Researcher: The target is a yippee-like protein from fungi, and the binder is a nanobody. The site is mostly loops, with several lysines and arginines.

Target sequence: MGFRYTEYLDGQVYRCKKCGQHLTTHDDLMSKSFKGAMGTAYLFKKVVNIQEHEVVEKEMTTGKHLVCDITCGECTTTLGWKYIKAFEKQEKYKEDKYILEKYFMTAPRLSQQRFV

Starting binder: EVQLVESGGGLVQPGGSLRLSCAASGFLGRFYWESWVRQAPGKGLEWIGRIFGFGGTEYNPSLKSLVTISRDNSKNTLYLQMNSLRAEDTATYYCAREDLDVWDPFDIWGQGTTVTVSS

A model of the two together, with the target as the first chain:
């Protein structure tokens, strides 16, 4: 069973600040206008190499949501959350989308910024 | 302000081993990644590898079997262990640090230490 492998991302990649694990790309960025516990957070279409935790109900300023916390799949550090369900119609665009807090990730950068 | 100082370079015979050190001084941030990079005479920069704040490592695949990067946090010192050295490993070796406490990180470089592999 080979399910313990890391997905490699190409392009402008956001990485876990603690361990360098690939998380998502700039092409998947939807919004920079979110907030989390540690400040500014970004909404993404897709995030990889993570662990999703139990779904909980949260009352937010934009209404009731079901969310799950997400942590880095490699080093287990906190990253943000995934929206599972939004109960208000105007908030449905968030469903199956991911929040990463800026505090826990790098700014995006191209692979050519490495010296290889 | 952070300063990086490399040491441990010198003359070594082919097939030998050498450990380079990179001492960091000044105020250390919470998040940073550190790299070893080398430049052979007349050539461009070649990335050797990186160590993360958690202690995990990434290596240039061409060098992975020859080098090991480690860190002693009590001494704020980064190490590069090199084995089975060859003439083509002759280079100036630099440590570099990427400060990630800010969104737009910047590199800090040491002055370099020279390794000559010669019989």

Modeller: The structures and binding effects, however plausible, are computed rather than measured. Numbering runs sequentially along each chain, not by an antibody scheme. Each trial is compared with the parent sequence, the best design up to that point.

Researcher: I need a binder at least as good as the parent sequence. Does Phe52 to Gln clear that bar?

Modeller: No, it is predicted to fall far short. In CDR2, Phe52 rests against the target's Cys19 and Gly20, and with glutamine no reliable pose emerges. A flexible, polar amide probably cannot replace a flat ring over this loop.

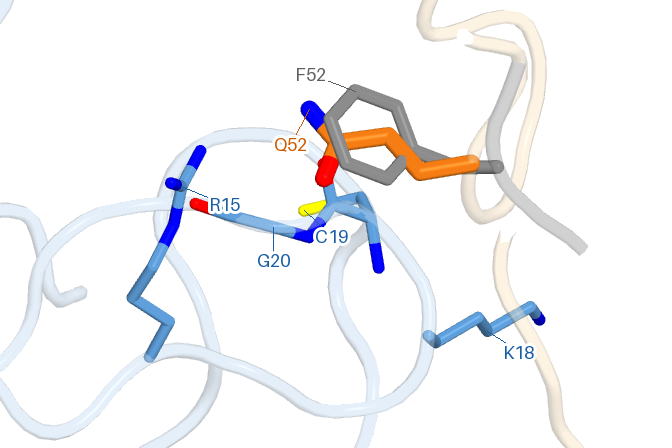
Phe52 (gray) to Gln (orange), overlaid on the earlier pose, with target Arg15, Lys18, Cys19 and Gly20 in blue. These views use one predicted model apiece and draw its polar contacts as dashes; the description keeps to bonds found in a majority of the models.

Researcher: Suppose Gly53 to Pro is introduced. What happens to binding?

Modeller: It is predicted to improve greatly. This CDR2 glycine only grazes target Lys18, whereas proline settles against it. The binder's Phe31 also gains contact with that lysine, and its Phe54 with target Cys75. Proline's ring adds nonpolar surface and may stiffen the loop. It joins the parent sequence.

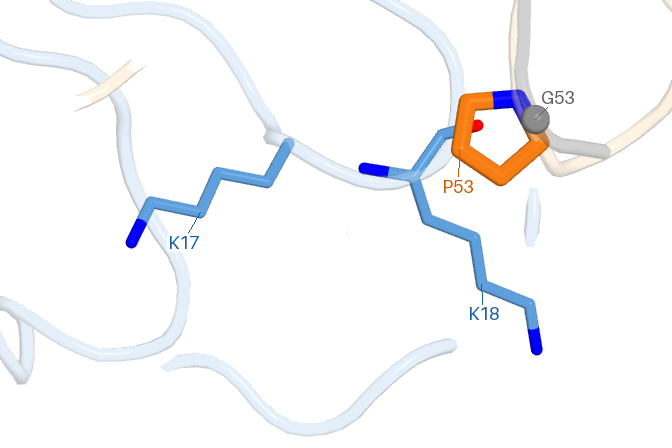
Gly53 to Pro, with target Lys17 and Lys18.

Researcher: Does binding survive Leu100 to Phe intact?

Modeller: No, predicted binding weakens. Leu100, in CDR3, lies against target Lys17 and Thr106. Phenylalanine keeps the lysine contact and a backbone hydrogen bond to target Ala107, but loses Thr106. The binder's Phe31 also leaves target Lys17, Lys18 and Tyr103, suggesting that the larger ring disturbs its surroundings.

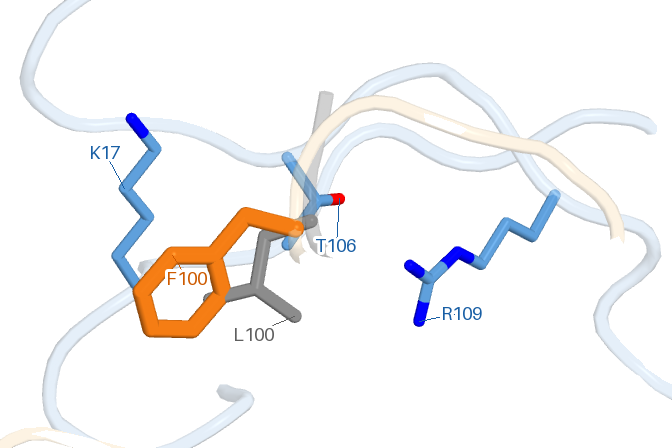
Leu100 to Phe, with target Lys17, Thr106 and Arg109.

Researcher: I only have budget for improvements. Does Glu98 to Trp with Leu100 to Glu qualify?

Modeller: It doesn't; predicted binding drops sharply, and the pose becomes uncertain. These CDR3 substitutions remove Glu98's salt bridge to target Arg109 and put a charge where leucine meets target Lys17 and Thr106. Either could be responsible.

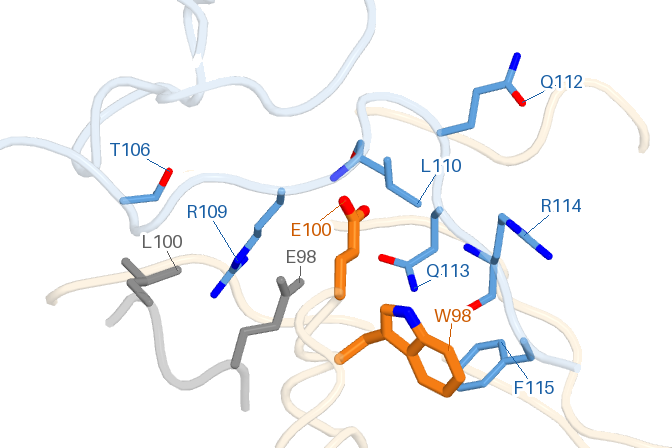
Glu98 to Trp and Leu100 to Glu, overlaid on the earlier pose, with target Thr106, Arg109 and Phe115.

Researcher: Is Phe106 to Glu at least as good as the parent sequence?

Modeller: No, it is predicted to be far worse. This CDR3 ring contacts target Gln113 and Phe115, while glutamate finds no lasting partner. The binder's Asp107 gains a salt bridge to target Arg114, but its Phe31 and Phe54 lose contacts. The new charge pair apparently cannot make up for the lost packing.

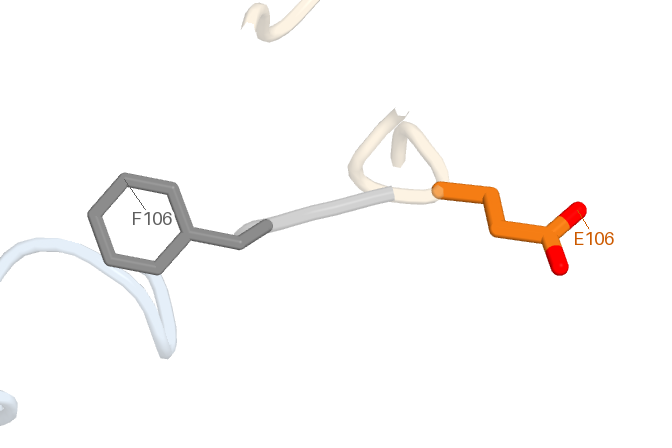
Phe106 to Glu, with the old binder overlaid on the new pose and no target residue close enough to draw.

Researcher: What happens if Phe54 to Trp and Phe106 to Ser come together?

Modeller: Binding is expected to weaken greatly, with no dependable pose. In CDR2, Phe54 touches target Lys18, Cys19 and Cys75, and tryptophan adds bulk there. Serine removes the ring that meets target Phe115. That echoes the previous trial, but the two effects cannot be separated.

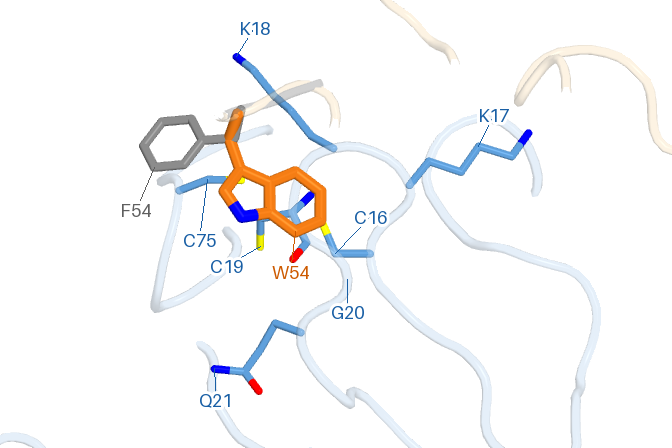
Phe54 to Trp, overlaid on the earlier pose, with target Lys18, Cys19 and Cys75.

Researcher: Does binding withstand Asp99 to Tyr plus Trp103 to Tyr?

Modeller: No, it is predicted to weaken severely. In CDR3, Asp99 hydrogen-bonds through its backbone to target Arg109, and Trp103 only brushes target Ala107, Pro108 and Arg109. The variant cannot be placed reliably, and these modest contacts don't explain so large a loss.

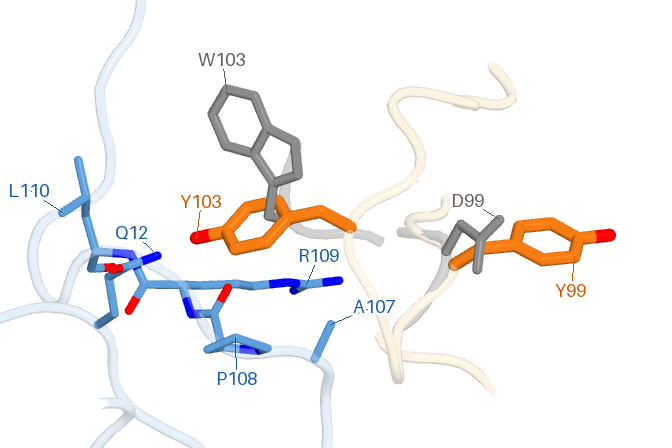
Asp99 to Tyr and Trp103 to Tyr, overlaid on the earlier pose, with target Ala107, Pro108 and Arg109.

Researcher: Does Phe54 to Ser qualify as an improvement?

Modeller: It does; predicted binding goes up. Serine loses the contact with target Cys75 but still touches Lys18 and Cys19. It keeps the backbone hydrogen bond with target Lys18, and its hydroxyl adds another to that residue's backbone. A small donor seems to suit this loop edge, and Ser54 is carried forward.

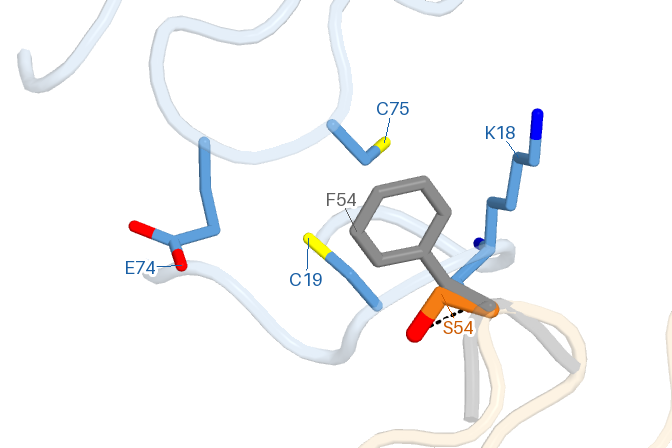
Phe54 to Ser, with target Lys18, Cys19, Glu74 and Cys75.

Researcher: Does Arg50 to Gln at least match this new parent sequence?

Modeller: No, its predicted binding falls far short. Arg50, in CDR2, sits near the like charge of target Arg15 but hydrogen-bonds to target Gln113. Glutamine holds no consistent contact, and the pose shifts: among other changes, the binder's Val37 leaves target Phe115. Arginine may help set the binder's orientation despite the repulsion.

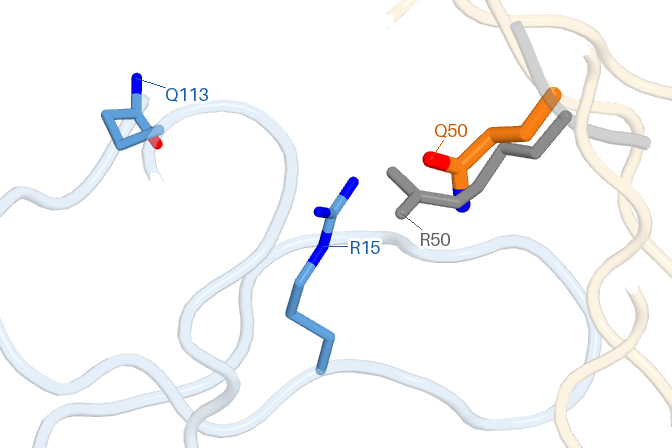
Arg50 to Gln, with target Arg15 and Gln113.

Researcher: Suppose the substitution is Leu100 to Gln. How does binding respond?

Modeller: It is expected to weaken. Glutamine keeps leucine's contacts with target Lys17, Thr106 and Ala107 and adds hydrogen bonds to target Arg109, so the contacts don't explain the result. One possibility is the cost of taking a polar amide out of water.

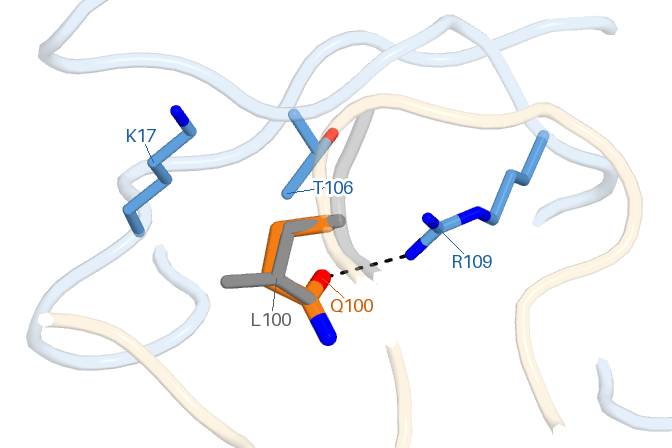
Leu100 to Gln, with target Lys17, Thr106 and Arg109.

Researcher: Does binding come through Phe52 to Leu intact?

Modeller: No, modelled binding is much weaker. Leucine only skims target Lys18, Cys19 and Gly20. Elsewhere, the binder's Trp109 loses target Phe115, and its Arg50 approaches the like charge of target Arg109. Being hydrophobic is apparently not enough at position 52.

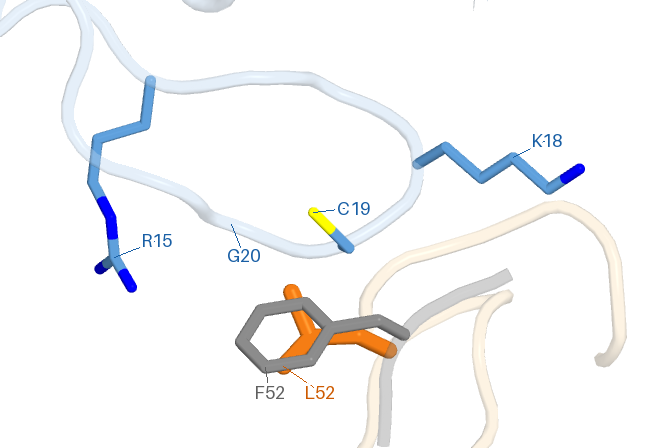
Phe52 to Leu, with target Arg15, Lys18, Cys19 and Gly20.

Researcher: Does Trp33 to Met earn a place in a budget reserved for improvements?

Modeller: It doesn't; computed binding falls steeply. Trp33, in CDR1, lies against target Arg15, Gly20 and Thr106 and hydrogen-bonds to the backbone of target Lys17. Methionine, lacking both the broad ring and its NH, keeps no stable contact. The pose shifts, bringing the binder's Trp103 onto target Tyr14 and Tyr42, which suggests that Trp33 is an anchor.

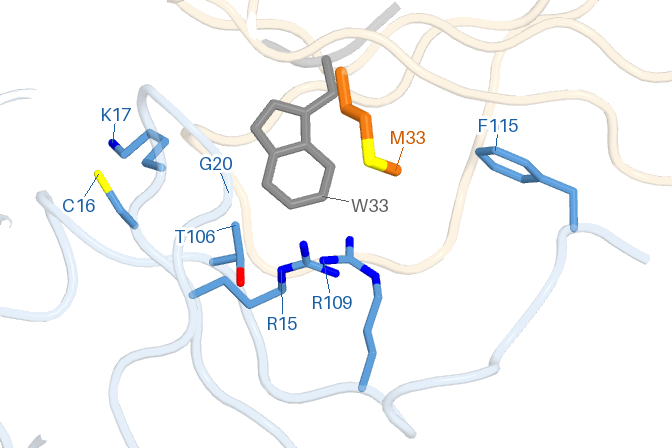
Trp33 to Met, with target Arg15, Lys17, Gly20 and Thr106.

Researcher: Does Trp33 to Thr with Asp104 to Met reach the bar set by the parent sequence?

Modeller: No, it is predicted to miss widely, with no trustworthy pose. Threonine is probably too short to span tryptophan's contacts. Asp104, in CDR3, has no regular target partner in the parent sequence, though its replacement may also contribute.

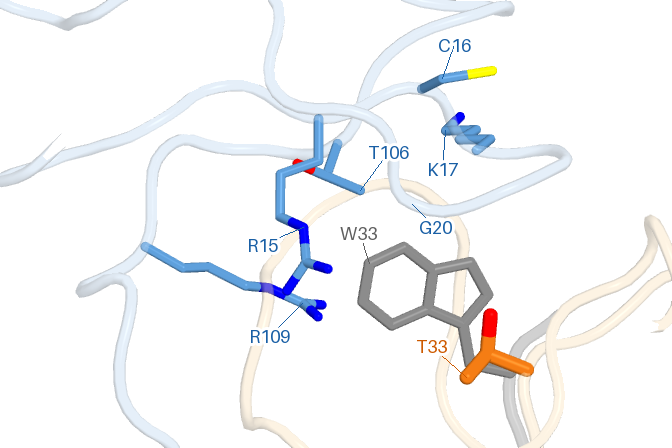
Trp33 to Thr, overlaid on the earlier pose, with target Arg15, Lys17, Gly20 and Thr106.

Researcher: What would Trp33 to Tyr do to binding?

Modeller: It is predicted to weaken it greatly, again leaving the pose unresolved. Tyrosine is aromatic and can donate a hydrogen bond, but its ring is smaller and its donor sits elsewhere. Reaching the backbone of target Lys17 while covering the nearby residues may require tryptophan's shape.

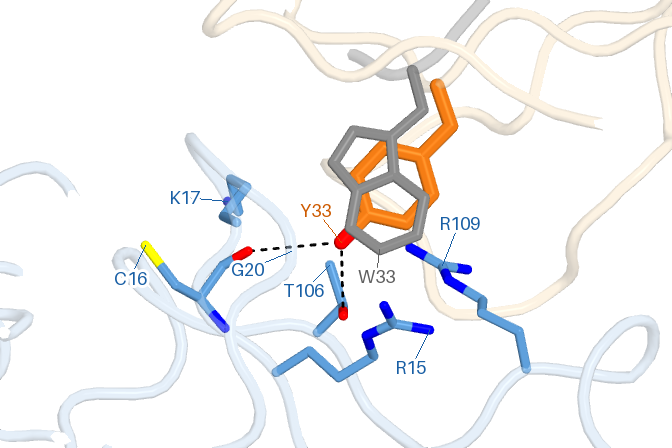
Trp33 to Tyr, with target Arg15, Lys17, Gly20 and Thr106.

Researcher: Does binding survive Glu58 to Asp together with Leu100 to Phe?

Modeller: No, predicted binding weakens sharply. Glu58, in CDR2, forms a salt bridge with target Arg15 that the shorter aspartate loses. Phe100 touches target Lys17 and Thr106 but loses the backbone bond to Ala107, and the binder's Asp101 loses its salt bridge to that lysine. Phe100 is unfavorable alone in an earlier trial, so aspartate cannot take all the blame.

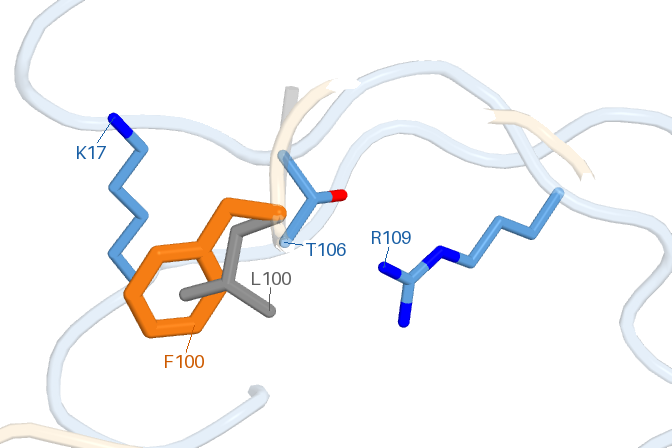
Leu100 to Phe, with target Lys17, Thr106 and Arg109.

Researcher: If I pay only for gains, does Phe52 to Trp qualify?

Modeller: It doesn't; modelled binding goes down a long way. Tryptophan keeps target Cys19 and Gly20 and also reaches Arg15, Lys17, Lys18 and Thr106. However, the binder's Trp33 loses target Arg15 and Gly20, so the larger ring seems to compete with it for space.

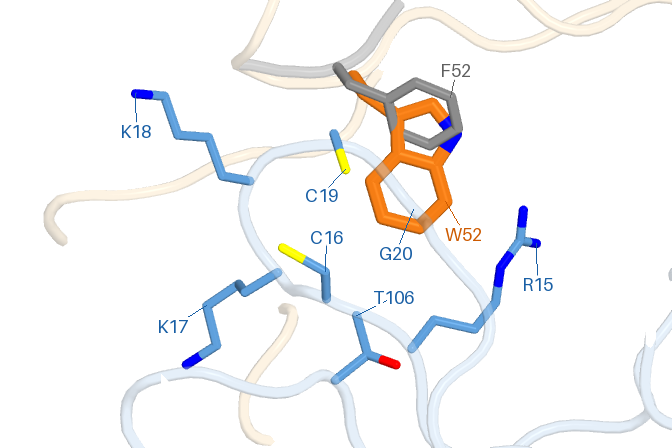
Phe52 to Trp, with target Arg15, Lys17, Cys19, Gly20 and Thr106.

Researcher: Does Trp103 to Phe with Pro105 to Arg hold level with the parent sequence?

Modeller: Yes, and it is predicted to surpass it. Where tryptophan makes only glancing contact, Phe103 nestles against target Arg15, Thr106, Ala107 and Pro108, and its backbone hydrogen-bonds to Thr106 and Ala107. Arg105 touches target Arg109 more lightly than proline does, and the binder's Asp99 and Val102 lose backbone bonds to it. The smaller ring may let CDR3 sit closer, but neither substitution is tested alone. Both are kept.

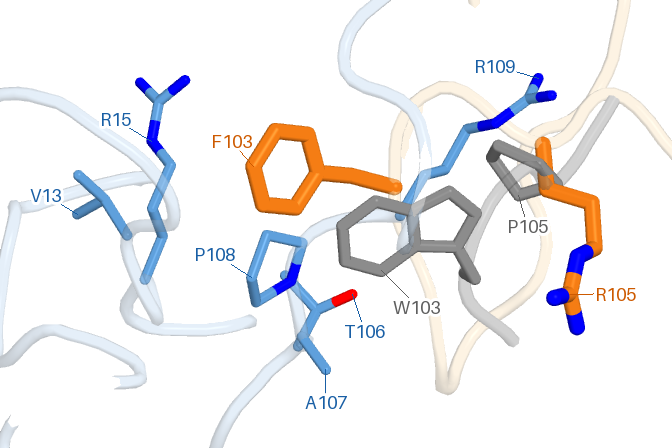
Trp103 to Phe and Pro105 to Arg, with the old binder overlaid on the new pose, beside target Arg15, Thr106, Ala107, Pro108 and Arg109.

Researcher: Which design ranks highest overall?

Modeller: The one carrying Gly53 to Pro, Phe54 to Ser, Trp103 to Phe and Pro105 to Arg. It is predicted to bind far better than the start, with a confidently modelled interface.

Final binder: EVQLVESGGGLVQPGGSLRLSCAASGFLGRFYWESWVRQAPGKGLEWIGRIFPSGGTEYNPSLKSLVTISRDNSKNTLYLQMNSLRAEDTATYYCAREDLDVFDRFDIWGQGTTVTVSS

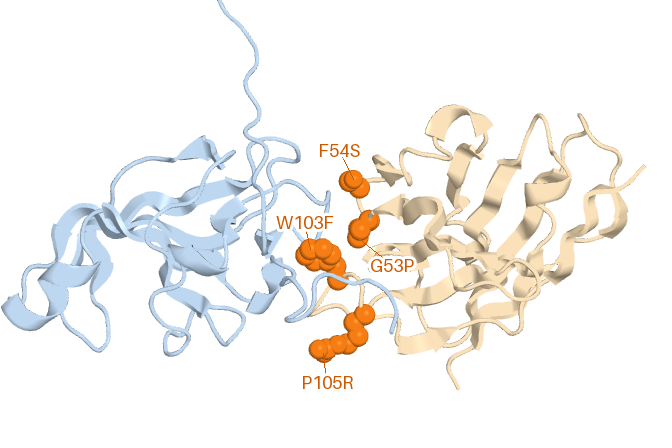
The final complex, with the target pale blue, the binder pale orange and side chains that differ from the start as orange spheres.

Researcher: What does this target want from a binder?

Modeller: Along the target's Arg15 to Gly20, the predictions favor a closely fitted set of binder side chains: Trp33 for its broad ring and hydrogen bond, Phe52 as a smaller ring beside it, a compact Pro53 and a small, polar Ser54. The binder's acidic Glu58 and Asp101 pair with target Arg15 and Lys17.

In CDR3, they favor an aliphatic Leu100, and Phe103, accompanied by Arg105, against target Thr106 to Pro108. The binder's Asp104 pairs with target Arg114, while its Phe106 and framework Val37, Leu45, Trp47 and Trp109 give target Phe115 nonpolar surroundings.

They argue against resizing the binder's rings at 33 and 52, making 100 aromatic or polar, making 106 polar, or trading Arg50 for glutamine to relieve a charge clash. Extra contacts alone are a poor guide, since Trp52 and Gln100 both add some and both lower predicted binding.